The nanobody studied here covers a patch of helices, strands and loops on a SUKH-4 immunity protein from Actinomycetes, a surface that mixes aromatic and aliphatic side chains with several acidic ones. Every structure and binding effect described is predicted by computer, and none has been measured.

Target sequence: MMTADREIATALIPLTTGESIVPYPGVWADTPYEVRAGRPVIAEDPGLSALVVDRDRGTVLLLDGHGESVVNSSLAALAECARRYSAAIRTSDADDESWIAIGTDLLAQIRIIDPGVADAEDSFWAVAAEELGYGMHTRSGCDGRRETRGSGRWLPRRPAYRRGRCGWRR

Starting nanobody: QVQLVESGGGLVQPRGSLRLSCAASGFIVENYLTSWYRQAPGKEREMVSTILPGVDRTNYSDSVKGRFTISRDNAKNTVYLHMNSLKPEDTAVYYCNAMWGRFSPWGQGTQVTVSS

In silico complex, binder last:
């Protein structure tokens, strides 16, 4: 059964009204949705990327210059992951180490809500969860402080760069 | 089309203040994780401050906490670094960076020199 534009727009209401946040830098589209390769575009960062829906299951995909990747297996899963992300970012009194733990906990919740979509380190939600801890330490890049903590470090986003978790993007 | 341009650097006396600007074009800076970095001669580039996309969460390195403030003006698509109580050790080239996914543009930098 194909997901109609009306059903897509209804599922996105918490996101398009700002009640819940998806950590995607694009702008939400309005109906009727522009279609790319048979998939409605629900959000776009013009010239850079887009979020689209596969109508067959409501799978949410990210399209960029390198192809497509899964954000969520369904619109319902997207909405619930966004709700959990929103709750996580609204923590007002967290210290630096708590933000790393908040990100780790968020990723665990996402993996329960939508199994498989956030297993890869460079998947949409894995990156979003790691970004909550970004800048939590005084260590820079990959040089780290020799001894400050067991595991506390900045985790830059990991695109095509293969040098460990501290590598710089190119 | 995508560009970050830093400005506002210069020569300043100790305990002085400066405001750096990072003007973005080609993307909506509010939606990106945006950071100020600095690099002093002979040293590695280090994070100074970060502002998270879409919210007012900010972070600072210990060396600048209480003296520097990062902020964002979404109408101007610009991120600022307000630097107060400047010290000679703050002398560096300051760089603006935005990040999301594989996309991580950098500006060319602006020089800040704190004279003794």

Residues are numbered sequentially along each chain, not by an antibody scheme. The binder has three recognition loops, CDR1 to CDR3, set in a framework. Each variant makes one edit to the working design, the best so far, and is compared with it.

What happens when CDR3 gains a side chain through G101M? The variant ranks better. The binder's glycine has no lasting contact, whereas methionine rests against the target's Leu62, Phe124 and Val127. Its flexible, nonpolar chain plausibly fills unused space on this hydrophobic patch. The pose shifts, and the binder's framework gives up a hydrogen bond to target Tyr134, packing against Gly135 and a salt bridge with Asp96. Even so, G101M enters the working design.

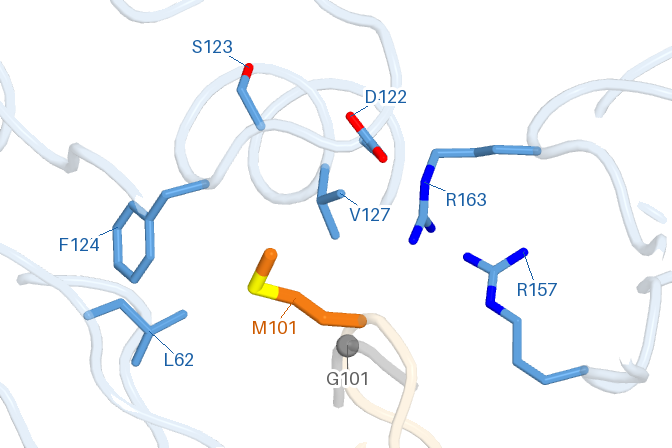
G101M is shown near Leu62, Phe124 and Val127, with the old side chain gray, the new one orange and target residues blue. Only one of the repeated predictions is pictured each time, with dashes for its possible hydrogen bonds; some don't hold up in repeat predictions, and the text doesn't count them.

How does F27E, which puts an acid in CDR1, fare? By the model, it is far less likely to bind. The binder's Phe27 only grazes target Leu48, and the variant cannot be placed reliably. So slight a contact hardly explains the loss; the ring may instead support the loop's shape. Phe27 stays.

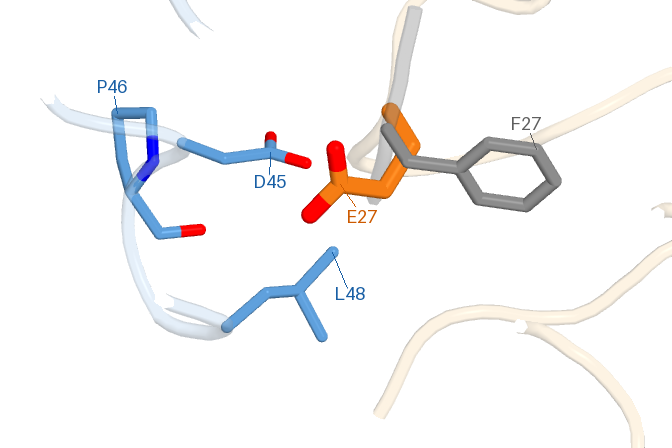
F27E is laid onto the earlier design's pose near target Asp45, Pro46 and Leu48.

What does adding a hydroxyl in CDR3, with F103Y, do? This variant ranks worse. Both rings lie against target Leu48, but the pose moves. Binder Leu33 trades target Tyr134 for Met136, and binder Asn59 loses its hold on Gly135. New contacts, including a salt bridge from binder Arg102 to target Asp64, apparently do not compensate. Phe103 is retained.

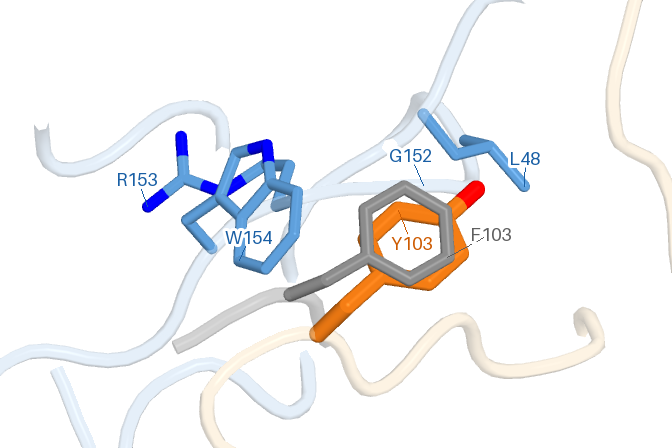
F103Y appears with target Leu48, Arg153 and Trp154.

Does it matter if N59D turns an amide in CDR2 into an acid? The ranking is about the same. Both side chains sit against target Gly135 and Met136, while the backbone hydrogen bond moves from Gly135 to Met136 as the pose shifts. The aspartate also comes close to the like charge of target Asp96, at no evident net cost. The working design keeps Asn59.

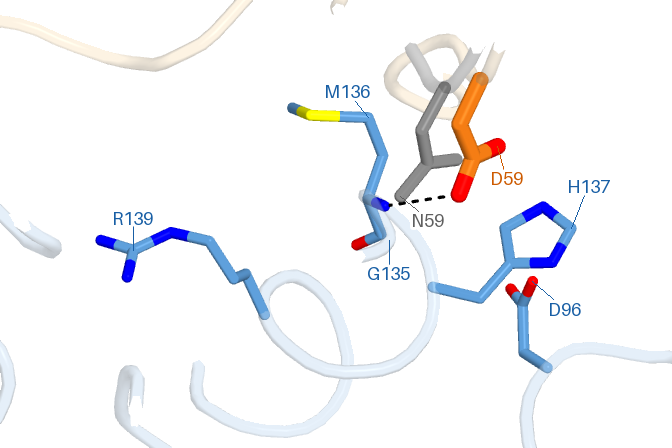
N59D is drawn beside target Asp96, Gly135 and Met136.

What about T58R, next door in CDR2? The model makes this variant more likely to bind. Neither threonine nor arginine touches the target consistently, so the benefit is presumably indirect. In the shifted pose, binder Tyr37 regains its hydrogen bond to target Tyr134, binder Met47 returns to Gly135, and binder Thr50 meets Tyr134. Binder Asn59 loses its hydrogen bond to the Gly135 backbone. T58R joins G101M in the working design.

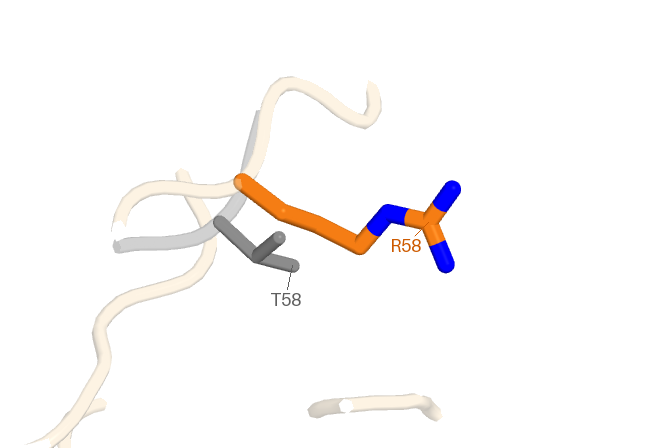
T58R is shown with no target residue close enough to draw.

How does CDR1 respond to the smaller ring of Y32H? The result ranks far worse. The binder's Tyr32 lies on target Pro25 and forms a hydrogen bond with Asp45; with histidine, the model finds no trustworthy arrangement. A smaller, more polar ring may cover this spot too poorly. Tyr32 remains.

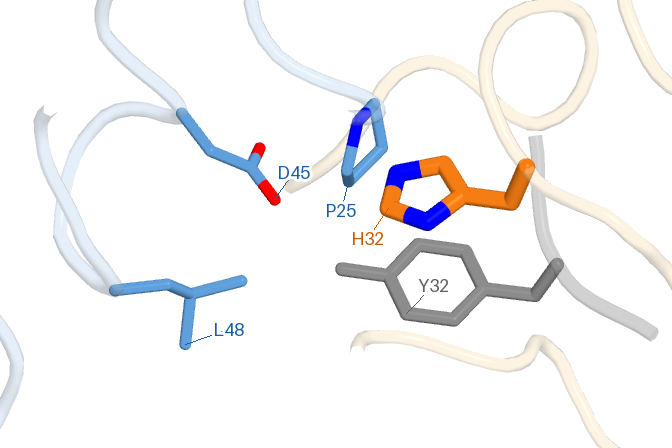
Y32H appears among target Pro25, Asp45 and Leu48.

What if position 27 in CDR1 takes another aromatic, through F27Y? Predicted binding is essentially unchanged. Tyrosine brushes target Leu48 as phenylalanine does, and a shift in pose brings binder Lys65 near the similarly charged target Arg139. Together with F27E, this suggests that the ring matters more than the faint contact it makes. The edit is not adopted.

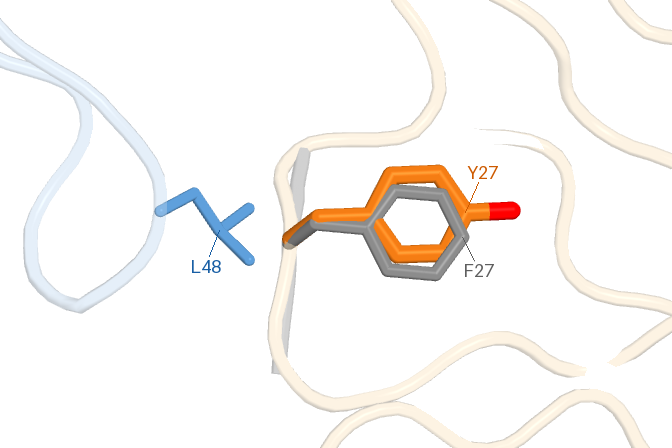
F27Y is drawn next to target Leu48.

Where does P53Y, a bulkier residue in CDR2, leave the design? It ranks worse. The binder's proline just skims target Glu131, while tyrosine settles against Pro23 in an altered pose. The contacts alone do not explain the decline, though proline restricts the backbone and may help hold the loop in shape. Pro53 is kept.

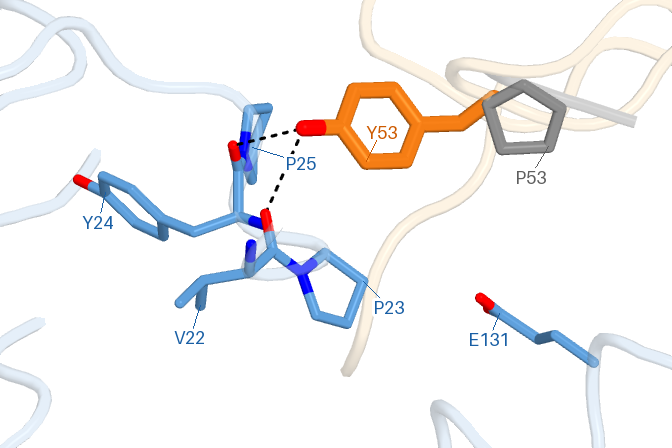
P53Y is shown with target Pro23, Tyr24, Pro25 and Glu131.

What comes of a positive charge in CDR2, introduced by L52K? The variant is less likely to bind, by the model. The binder's leucine nestles against target Leu132; lysine instead forms a hydrogen bond with the Tyr134 backbone. As the pose shifts, binder Asn59 loses its own bond to that backbone and its packing on Met136, and binder Leu33 leaves Glu131. One polar bond seems poor payment for these losses, and Leu52 stays.

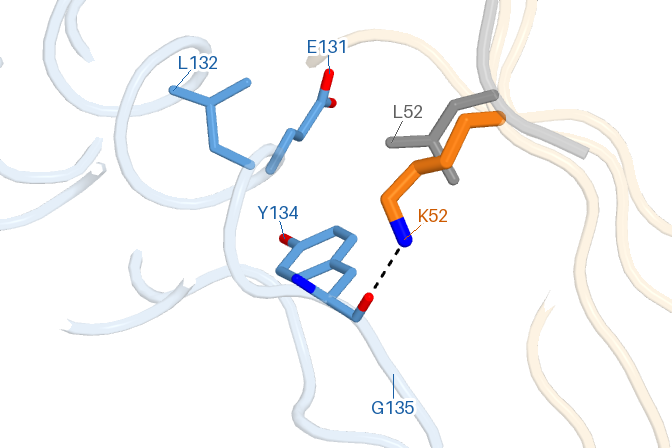
L52K appears beside target Glu131, Leu132 and Tyr134.

How does a large ring fare in CDR2 with R57W? It ranks far worse. The binder's Arg57 lies along target Trp99 and Leu132 and donates a hydrogen bond to the Leu132 backbone. The tryptophan variant yields no dependable pose. Arginine pairs a long, flexible stem with a polar tip, a combination that a rigid ring probably cannot imitate here. The edit is dropped.

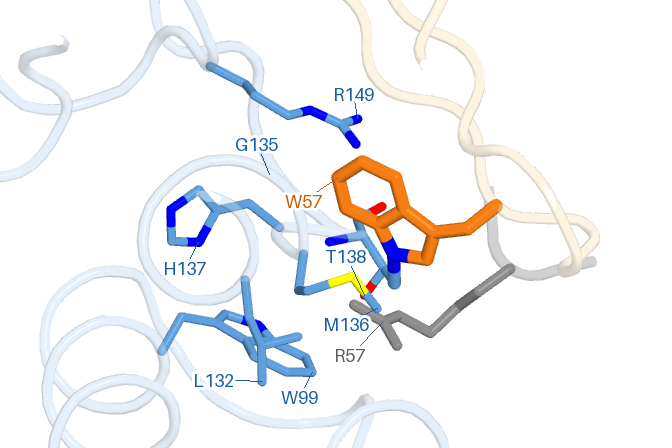
R57W is drawn near target Trp99, Leu132 and Met136.

And the opposite exchange, W100R in CDR3? The model rates binding as far less likely. The binder's Trp100 contacts target Tyr24, Pro25, Leu62 and Phe124 while forming a hydrogen bond with the Pro23 backbone. With arginine, the placement of the binder becomes uncertain. Arginine can donate hydrogen bonds too, but its charge presumably suits these largely nonpolar surroundings badly. Trp100 is retained.

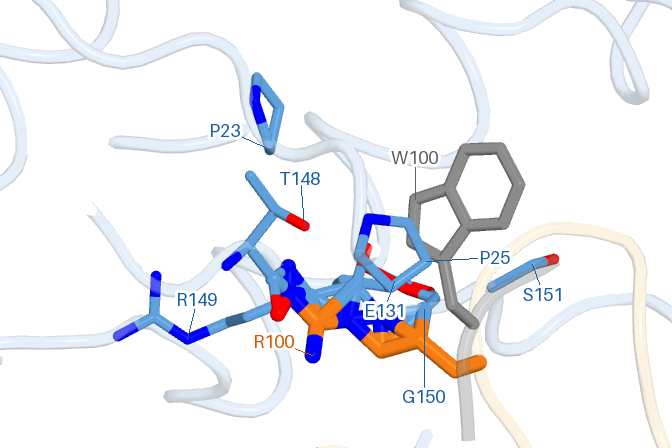
W100R is shown with target Pro23, Pro25 and Glu131.

What follows when S35A removes a hydroxyl at the end of CDR1? The variant ranks worse. The binder's serine lightly touches target Tyr134, whereas alanine makes no persistent contact and the pose moves. The hydroxyl might help organize neighboring binder residues, but the contacts leave the cause open. Ser35 remains.

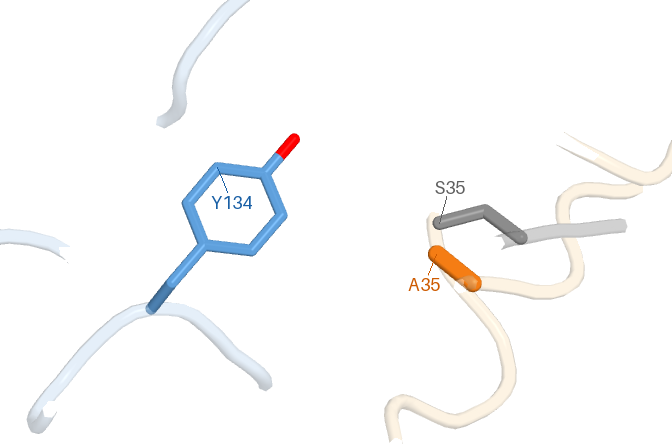
S35A appears next to target Tyr134.

What does a small, uncharged residue do in CDR3, as in W100T? This ranks far worse, and no convincing pose emerges. Threonine is probably too short to span the surface that binder Trp100 covers, from target Pro25 to Phe124. Since arginine also fares badly, neither length nor a hydrogen-bond donor seems sufficient without the broad ring. The working design is unchanged.

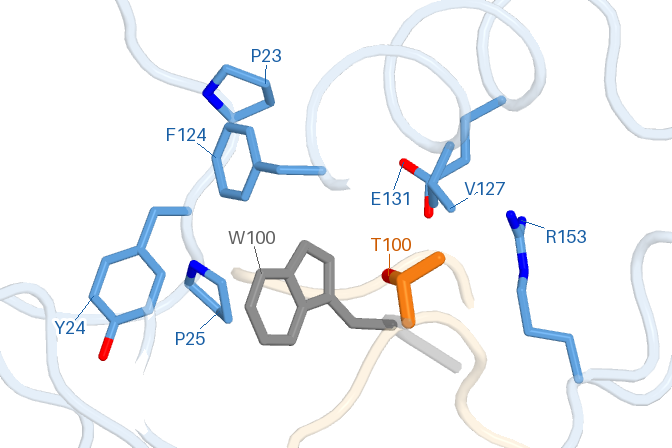
W100T is laid onto the earlier design's pose near target Pro23, Tyr24, Pro25 and Phe124.

How does a larger ring in CDR1, from Y32W, compare? The two designs rank about level. Tyrosine's packing on target Pro25 and hydrogen bond to Asp45 give way to glancing contacts with Pro25, Asp45 and Leu48. The pose adjusts, and binder Trp100 picks up target Ser49. The hydrogen bond thus appears dispensable when a large aromatic is present. With no gain, Tyr32 stays.

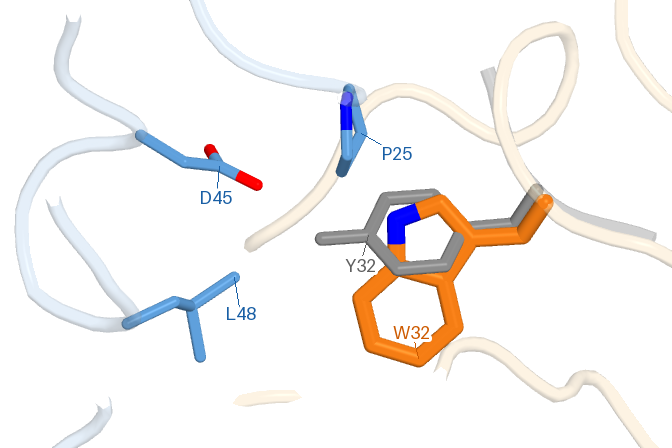
Y32W is drawn among target Pro25, Asp45 and Leu48.

What about a positive charge at the same position, with Y32K? By the model, this variant is far less likely to bind. Lysine could in principle pair with target Asp45, yet no reliable pose is found. Of the residues tried here, only tyrosine and tryptophan hold up, which points to a need for a broad aromatic face near target Pro25. The edit is set aside.

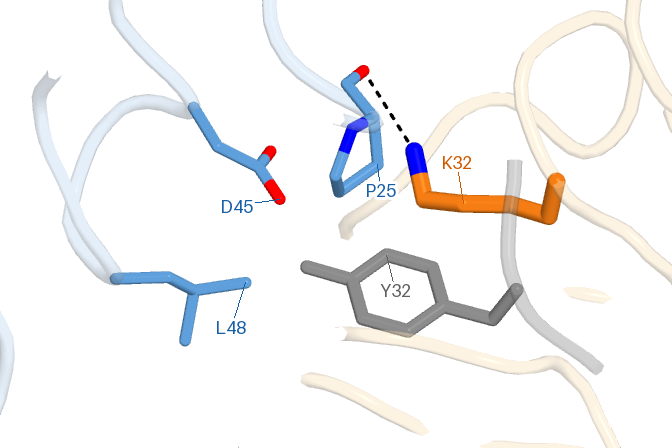
Y32K is shown beside target Pro25, Asp45 and Leu48.

How does R57Y, a ring with a polar tip in CDR2, turn out? It ranks far worse. Tyrosine keeps arginine's contact with target Trp99 but loses both the packing and the backbone hydrogen bond at Leu132. The pose shifts, binder Met47 leaves target Gly135, and binder Asn59 lets go of Tyr134 and Met136. Arginine's reach to Leu132 may therefore steady this whole side of the interface, and Arg57 is kept.

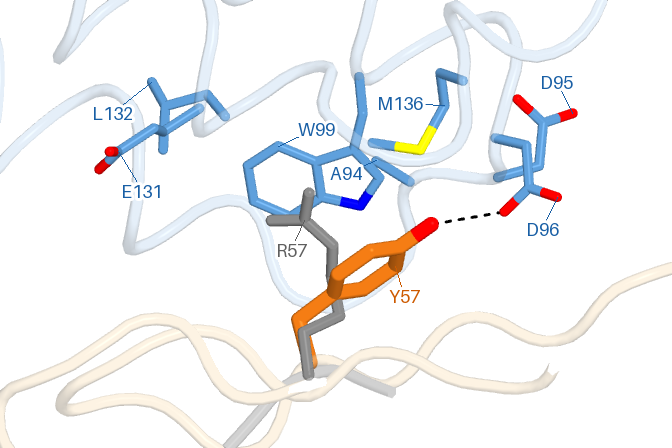
R57Y appears with target Asp96, Trp99, Leu132 and Met136.

The best design overall carries G101M and T58R. It ranks far better than the starting nanobody, with moderate confidence in its predicted interface.

Final nanobody: QVQLVESGGGLVQPRGSLRLSCAASGFIVENYLTSWYRQAPGKEREMVSTILPGVDRRNYSDSVKGRFTISRDNAKNTVYLHMNSLKPEDTAVYYCNAMWMRFSPWGQGTQVTVSS

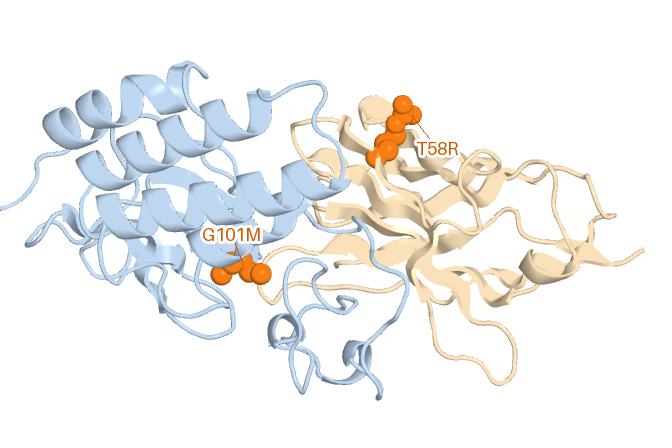
The whole final complex has the target in pale blue, the binder in pale orange and the side chains that differ from the start as orange spheres.

For this target, the predictions favor broad nonpolar coverage secured by hydrogen bonds to its backbone. In CDR3, the binder needs Trp100 across the target's Pro23 to Pro25 segment, Leu62 and Phe124, and benefits from Met101 against Phe124 and Val127. Phenylalanine is preferred to tyrosine at binder position 103, by target Leu48. In CDR1, the model favors a large aromatic at position 32, over target Pro25, an aromatic at 27, and serine over alanine at 35.

In CDR2, the predictions favor Leu52 against target Leu132, proline at 53, and Arg57 reaching target Trp99 and the Leu132 backbone. Binder position 59 accepts asparagine or aspartate, and Arg58 seems to help indirectly. The changes to avoid are charged replacements at 27, 32, 52 and 100, smaller side chains at 32 and 100, and aromatic rings in place of Pro53 or Arg57.